Student: The target is an FeS cluster biogenesis domain-containing protein from Eubacteriales.

Target sequence: MNIKIEPTVFAELKDAMTKEGKTAARFYASGCGCKGPVFDISFDHVKEDDVVEEFEGTKFVYEKDFAAALKAPEIIKTENGFAVKRSACGC

Starting nanobody: QVQLVETGGGLVQPGGSLRLSCTASGFTSSYYYMTWYRQAPGKQRELVAVITITSGTTNYTDSVRGRFTISRDNTKNMVYLQMNSLKPEDTAVYYCNVDGSDSWGQGTQVTVSS

A model of the two together, with the target as the first chain:
């Protein structure tokens, strides 16, 4: 996994995780986009079957079955929290 | 080399149901996800539903949520799409896919018309 995140967004993510009392950021599928699954970020603890990635001292977790969709996720801040940047949909 | 075969399409009236099947072969990964896409004439292929093969986590595009159900068969790498309450806007060629790969089958035509 090769995570892309702006330093200011990463600082906000770590602060939010600490305020929720959690130790990991979880990639989870929240829906379908035009080119693939849509992922959002929740804060959680590591679970038994998680894939665990460390990035700059922070743990990121996800389901094994989504490894191909999460090879190089770009994390952005949205109105509703943190998410993986979606591929552009054709209009 | 991934091979995908879609079956189960047909002509149905609005409000009808169809069940699509997808057989996937020619890959070695034990952990992957499968998807259904659809493509209407003159439109781009769009994602309809997702299932993770080992955990069974599902997701849907908003226009089909509550009407379509994606499921899997653990024994033959088969994935299904149960389509209920079909609408004319569901008319498309339906394709399955493994891990968002560039490999595609021929698809199966679904036509919803009175």
């Amino acid at each position: 996994m090769n995570i892309k995140i702006e330093p200011t967004v990463f600082a906000e993510l770590k602060d939010a995780m600490t305020k929720e009392g959690k130790t990991a950021a979880r990639f989870y599928a929240s829906g379908c986009g035009c080119k693939g699954p849509v992922f959002d970020i929740s804060f959680d603890h590591v679970k038994e079957d998680d894939v665990v990635e460390e990035f700059e001292g922070t743990k990121f977790v996800y389901e094994k079955d989504f490894a191909a969709a999460l090879k190089a996720p770009e994390i952005i801040k949205t109105e509703n929290g943190f998410a993986v940047k979606r591929s552009a949909c054709g209009c | 080399q991934v091979q995908l075969v879609e079956t189960g399409g047909g002509l149905v009236q609005p409000g009808g149901s169809l069940r699509l099947s997808c057989t996937a072969s020619g890959f070695t990964s034990s952990y992957y996800y499968m998807t259904w896409y659809r493509q209407a004439p003159g439109k781009q292929r769009e994602l309809v539903a997702v299932i993770t093969i080992t955990s069974g986590t599902t997701n849907y595009t908003d226009s089909v949520r509550g009407r379509f159900t994606i499921s899997r068969d653990n024994t033959k790498n088969m994935v299904y799409l149960q389509m209920n309450s079909l609408k004319p806007e569901d008319t498309a060629v339906y394709y399955c896919n493994v891990d968002g790969s560039d490999s595609w089958g021929q698809g199966t035509q679904v036509t919803v018309s009175s």

Tutor: All structures and outcomes here are computed predictions, and none has been confirmed by experiment.

Student: Numbering sequentially along each chain, the first substitution is T52A, in CDR2, where binder Thr52 rests against target Asp65 and Phe66. What happens?

Tutor: Predicted affinity rises, so this becomes the template, the design that further substitutions build on. Ala52 keeps both contacts, although binder Ser55 loses a hydrogen bond to target Asp65. The smaller side chain may simply fit more comfortably.

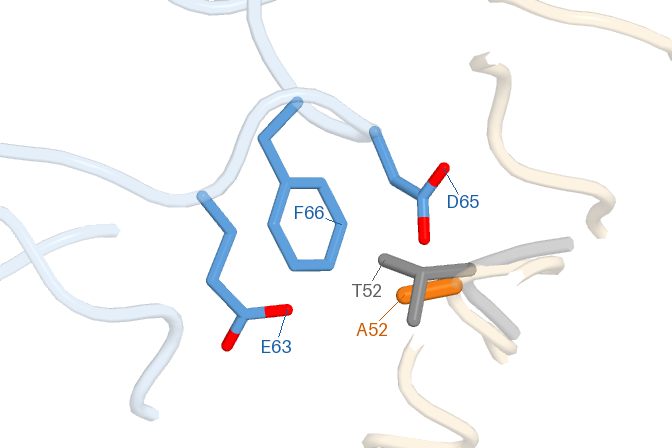
T52A beside target Glu63, Asp65 and Phe66, with the old side chain gray, the new one orange and target residues blue. In every panel, a dashed line is a polar contact in that particular model; a bond that most other predictions lack is treated as absent in the text.

Student: What about A52N/T57Y/S101P? Ala52 touches target Asp65 and Phe66, Thr57 hydrogen-bonds to target Glu63 and touches Phe66, and Ser101 in CDR3 has no regular partner.

Tutor: The set is predicted to be very harmful, and the nanobody cannot be placed reliably. Asn52 may crowd a tight spot, but its effect is not isolated.

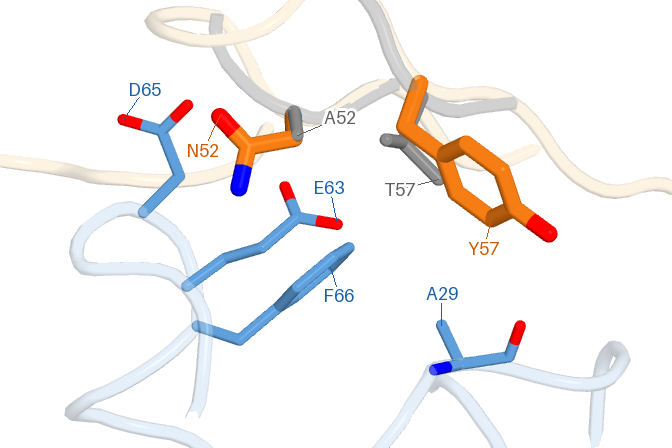
T57Y and A52N near target Ala29, Glu63, Asp65 and Phe66.

Student: And Y31D/S55N/N59R? Tyr31 in CDR1 leans on target Lys64, Ser55 hydrogen-bonds to target Glu63 and Asp65, and Asn59 bonds to the target backbone at Ala29 and Gly31.

Tutor: Predicted affinity falls sharply, leaving no dependable binding mode. Disturbing several hydrogen bonds and an aromatic contact together is probably too much.

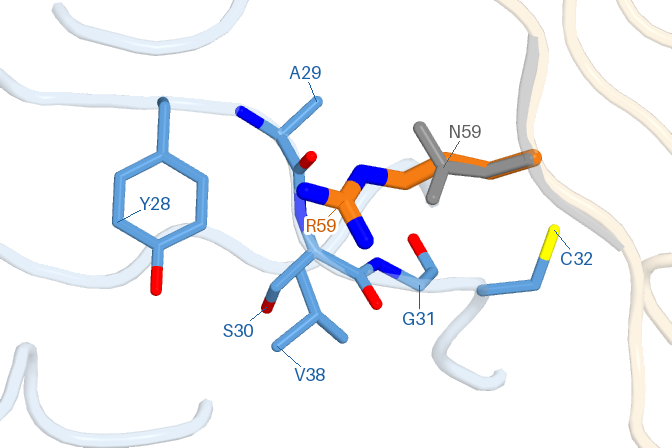
N59R beside the target stretch from Tyr28 to Cys32.

Student: Next is Y31V/Y32Q/T57R. Binder Tyr31 touches target Lys64, Tyr32 bonds through its backbone to target Asp65, and Thr57 meets target Glu63 and Phe66.

Tutor: This is a far poorer predicted binder, with an uncertain placement. Removing neighboring aromatic rings may reshape CDR1, though no substitution can be singled out.

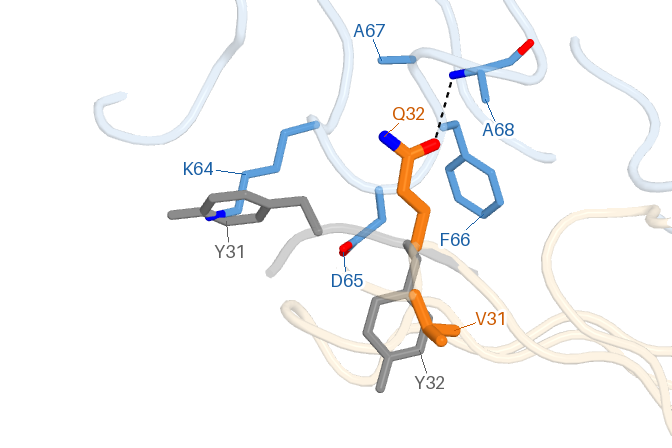
Y32Q and Y31V near target Lys64, Asp65 and Phe66.

Student: How does Y32G/A52V/T57P fare? It changes Tyr32 and Ala52, both at target Asp65, and Thr57, at target Glu63.

Tutor: Predicted affinity falls steeply, and no trustworthy complex emerges. Glycine could loosen CDR1, valine restores threonine-like branching at 52, and proline lacks the hydroxyl of Thr57. Any of these might contribute.

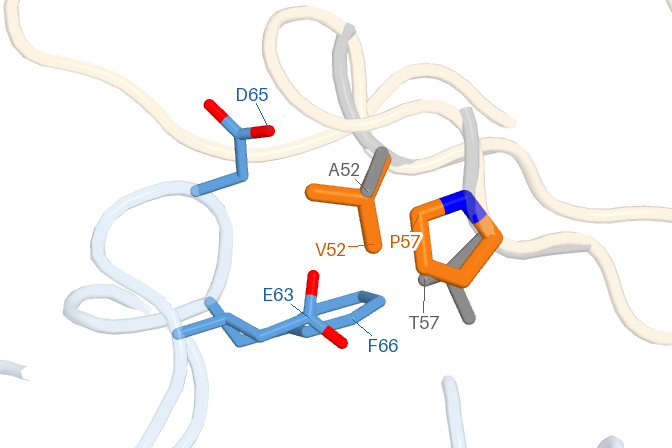
A52V and T57P beside target Glu63, Asp65 and Phe66.

Student: What does Y33R do alone? Binder Tyr33 lies against target Pro37, Phe66 and Ala69, and its backbone bonds to that of target Asp65.

Tutor: It is predicted to be very harmful, with no convincing docked position. That patch is nonpolar, so it probably suits an aromatic ring much better than a flexible, charged side chain.

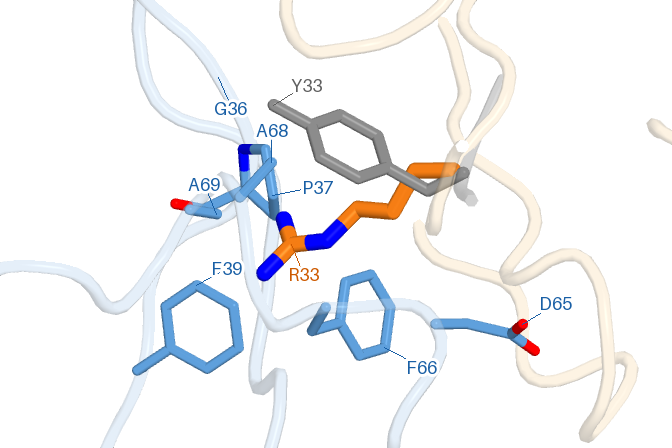
Y33R among target Pro37, Phe66 and Ala69.

Student: Now T54N/T57R/N59L, all in CDR2. Thr54 hydrogen-bonds to target Asp65, Thr57 to target Glu63, and Asn59 to the target backbone at Ala29 and Gly31.

Tutor: This is a better predicted binder and becomes the template, with Ala52 retained. Asn54 keeps the bonds to target Asp65, Arg57 forms a salt bridge with target Glu63, and Leu59 lies along target Ala29, Ser30 and Gly31. Binder Tyr31 now reaches Asp65 too, while binder Leu47 and Val50 lose touch with target Gly33 and Pro37, respectively. Charge pairing and nonpolar packing plausibly help, but the gain belongs to the set.

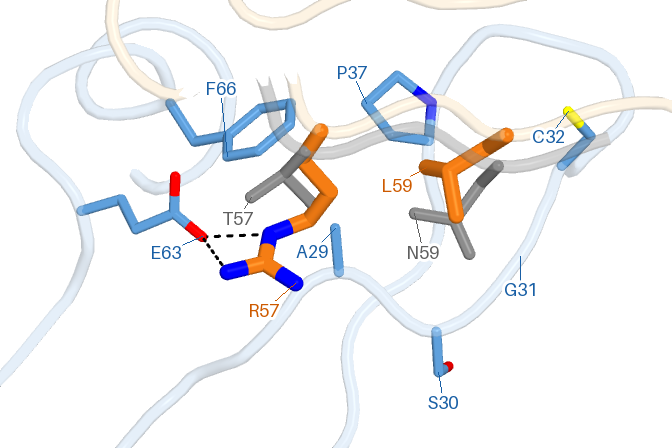
N59L and T57R with target Ala29, Ser30, Gly31 and Glu63.

Student: From that template, what about Y31K/Y32L/N54L? Tyr31 touches target Lys64 and Asp65, while binder Tyr32 and Asn54 hydrogen-bond to that aspartate.

Tutor: Predicted affinity falls a long way. Both leucines touch target Lys64 and Asp65, but Lys31 finds no stable partner, and position 54 keeps only its backbone hydrogen bond. Binder Tyr33 loses its bond to Asp65, and framework Tyr37 loses one to the backbone of target Lys35. The added nonpolar contact apparently cannot compensate.

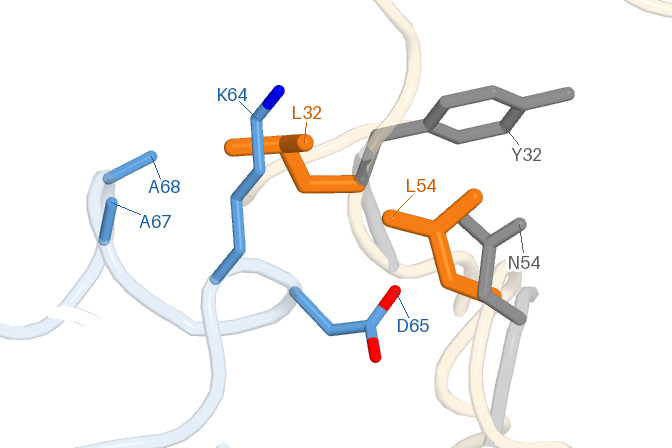
N54L and Y32L near target Lys64 and Asp65.

Student: And Y31H/I53V/S55G? Tyr31 rests on target Lys64 and Asp65. Binder Ile53 and Ser55 make backbone bonds to Asp65, and Ser55 also bonds to target Glu63.

Tutor: It is a much poorer predicted binder. His31 and Val53 make no lasting contact, Gly55 only grazes target Asp65, and binder Asn54 stops pressing against it. Glycine may slacken the loop that cradles this aspartate.

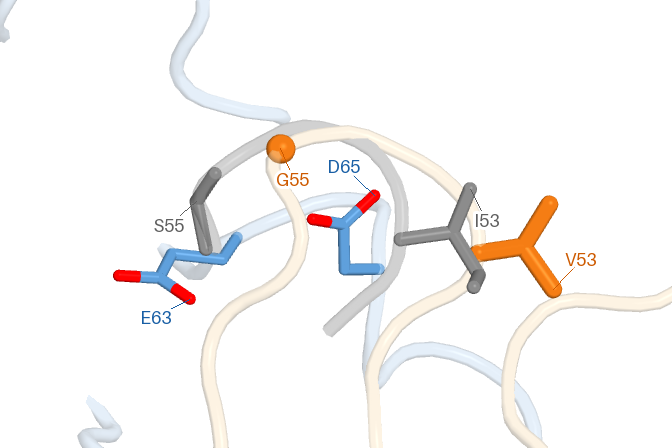
S55G and I53V beside target Glu63 and Asp65.

Student: This round has Y31H/N54T/R57Y. Tyr31 touches target Lys64 and Asp65, Asn54 bonds to that aspartate, and Arg57 pairs with target Glu63.

Tutor: The combination is predicted to be harmful. His31 touches only target Lys64, while Thr54 still bonds to Asp65. Tyr57 meets target Ala29 and Phe66 and bonds to the Ala29 backbone, which may not repay the lost salt bridge.

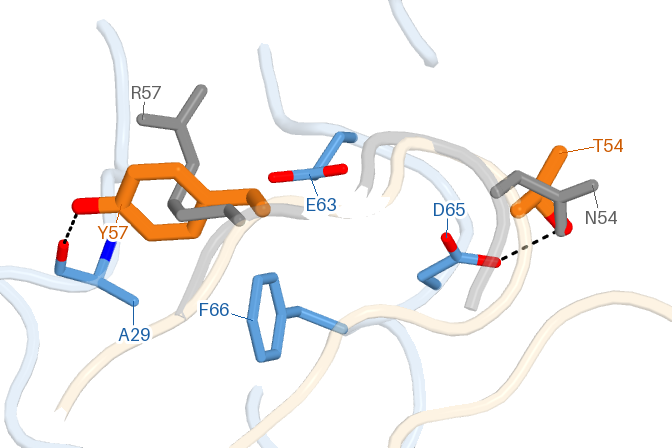
R57Y and N54T with target Ala29, Glu63, Asp65 and Phe66.

Student: What about V50I? Binder Val50 sits against target Phe66.

Tutor: It is predicted to be harmless but brings no clear gain, so the template keeps valine. Ile50 reaches target Cys32 and Pro37 as well as Phe66. There seems to be room for another methyl group, yet more contact does not guarantee improvement.

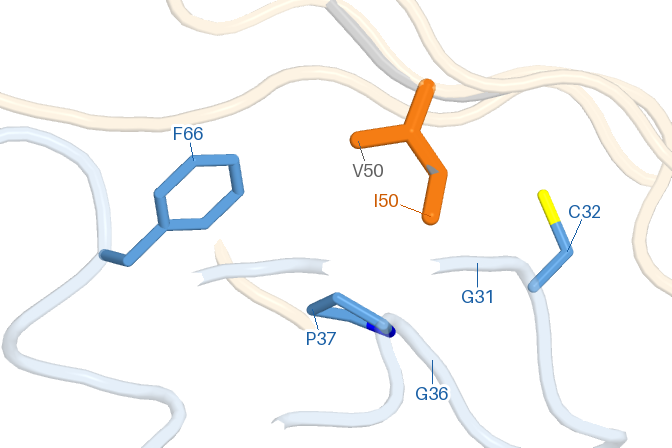
V50I near target Cys32, Pro37 and Phe66.

Student: Then Y31Q/Y33F/L59D? Tyr31 meets target Lys64 and Asp65, Tyr33 covers target Pro37, Phe66 and Ala69, and Leu59 runs along target Ala29 to Gly31.

Tutor: Predicted affinity falls greatly, and the binding geometry is unresolved. Burying a charged Asp59 could be costly, as could losing the Tyr31 ring. Whether Phe33 alone would be tolerated stays open.

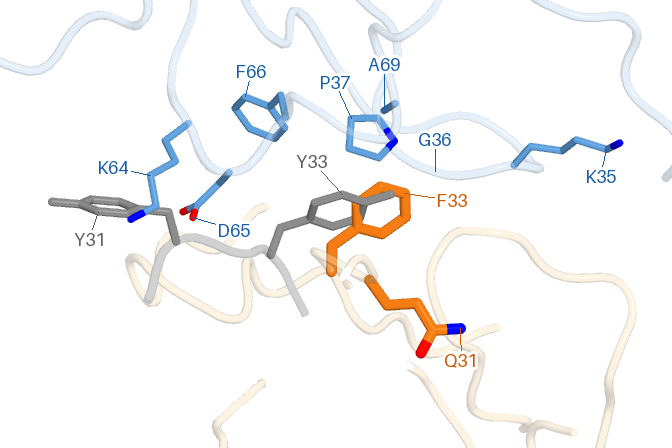
Y33F and Y31Q near target Pro37, Lys64, Asp65 and Phe66.

Student: What does Y31R do by itself, replacing the ring at target Lys64 and Asp65?

Tutor: It is predicted to be strongly harmful. Arg31 has no consistent contact. Binder Tyr32 now touches those two target residues, but binder Tyr32, Tyr33 and Ile53 all lose backbone bonds to Asp65. This suggests that Tyr31 helps seat both loops.

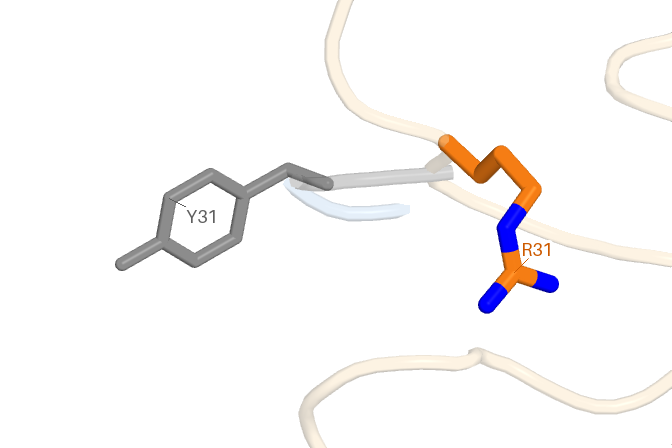
Close-up of the binder's Y31R substitution.

Student: How about I53L/S55P/R57G? Ile53 and Ser55 make backbone bonds to target Asp65, and Ser55 and Arg57 engage target Glu63.

Tutor: The result is a far poorer predicted binder with no settled orientation. Proline has no backbone NH to donate and glycine cannot form a salt bridge, so the hold on both acidic residues probably suffers.

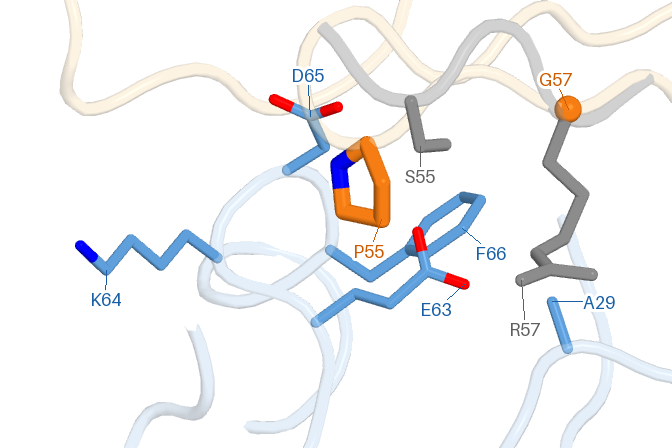
S55P and R57G near target Glu63, Asp65 and Phe66.

Student: And Y31K alone, again where tyrosine touches target Lys64 and Asp65?

Tutor: Predicted affinity falls heavily, and the modelled complex is unreliable. Like arginine, lysine removes the ring and brings a positive charge near target Lys64. Lost packing and repulsion are both plausible causes.

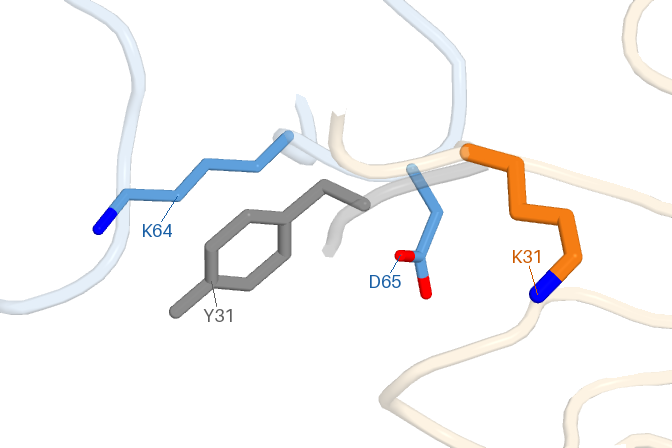
Y31K beside target Lys64 and Asp65.

Student: Next comes Y31H/Y33E/R57V. Tyr31 rests on target Lys64 and Asp65, Tyr33 on the patch around target Phe66, and Arg57 on target Glu63.

Tutor: These are predicted to be severely harmful together, with no credible arrangement of the two chains. Glu33 would put a charge on a nonpolar surface, echoing Y33R, though the other substitutions may add to the damage.

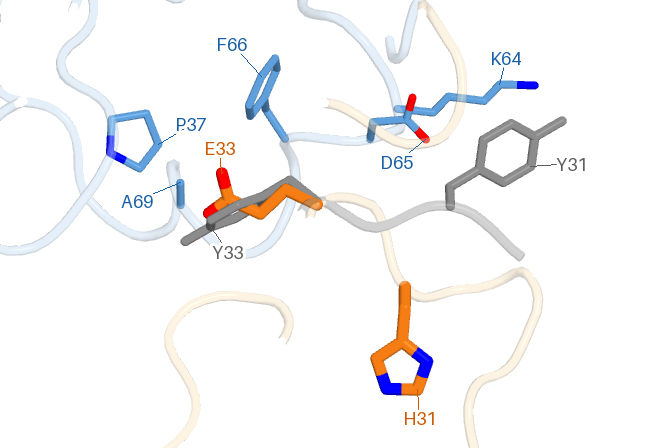
Y33E and Y31H near target Pro37, Lys64, Phe66 and Ala69.

Student: What about Y32S/A52S/S55A? Tyr32 bonds to target Asp65, Ala52 touches target Asp65 and Phe66, and Ser55 bonds to target Glu63 and Asp65.

Tutor: Predicted affinity falls sharply. Ser52 adds a hydrogen bond to target Asp65, but Ser32 merely touches it, and Ala55 cannot bond to target Glu63. Binder Tyr31 loses its contact with Asp65, and Tyr33 its backbone bond. One new bond seemingly cannot offset a disturbed network.

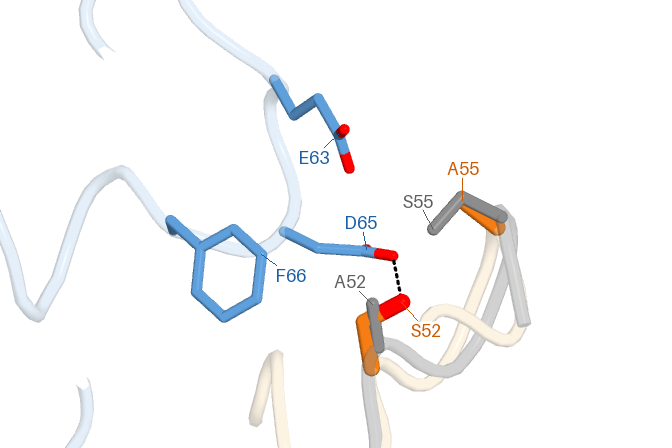
A52S and S55A beside target Glu63, Asp65 and Phe66.

Student: And Y31N/R57Y/L59N? Tyr31 touches target Lys64 and Asp65, Arg57 pairs with target Glu63, and Leu59 covers target Ala29 to Gly31.

Tutor: This is a poorer predicted binder. Asn31 keeps only target Lys64, and Asn59 shifts to target Gly31 and Cys32. Tyr57 touches target Ala29 and Phe66 and bonds to the Gly31 backbone. The missing salt bridge and Tyr31 ring are likely costs, but cannot be separated.

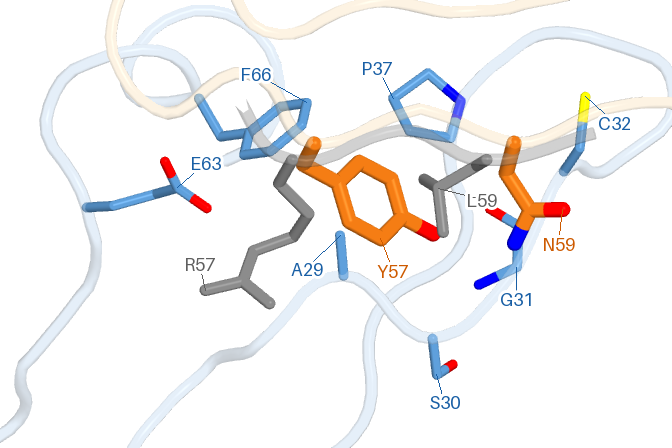
L59N and R57Y with target Ala29, Gly31, Cys32, Glu63 and Phe66.

Student: Which design is best overall?

Tutor: The template carrying T52A/T54N/T57R/N59L, a far better predicted binder than the start, with a confidently modelled interface.

Its sequence: QVQLVETGGGLVQPGGSLRLSCTASGFTSSYYYMTWYRQAPGKQRELVAVIAINSGRTLYTDSVRGRFTISRDNTKNMVYLQMNSLKPEDTAVYYCNVDGSDSWGQGTQVTVSS

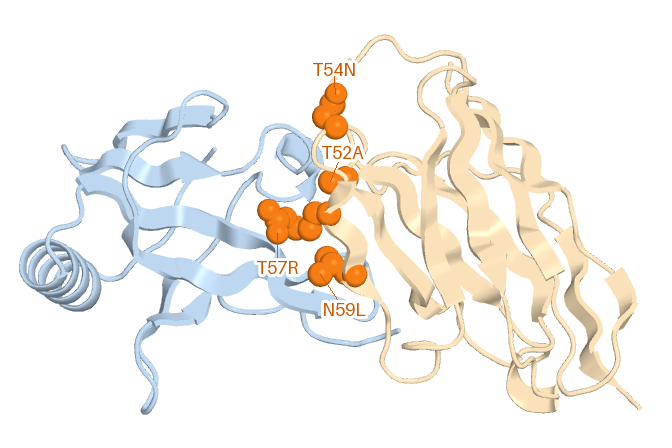
The final complex, with the target pale blue, the binder pale orange and side chains that differ from the start as orange spheres.

Student: So what does this target want from a binder?

Tutor: The predictions favor surrounding target Asp65 with backbone hydrogen bonds from binder positions 32, 33 and 53 to 55, supported by a small alanine at 52 and a polar side chain at 54. Single substitutions argue for keeping Tyr31 against target Lys64 and Tyr33 on target Pro37, Phe66 and Ala69, while position 50 accepts valine or isoleucine. Ser55 and Arg57 facing target Glu63, and Leu59 along target Ala29 to Gly31, are also favored, though only combined substitutions support them.

The predictions disfavor positive charge at 31 and charge at 33. Less certainly, they also disfavor glycine or proline at 55 and 57, and gaining new contacts at the expense of the bonds to target Glu63 and Asp65.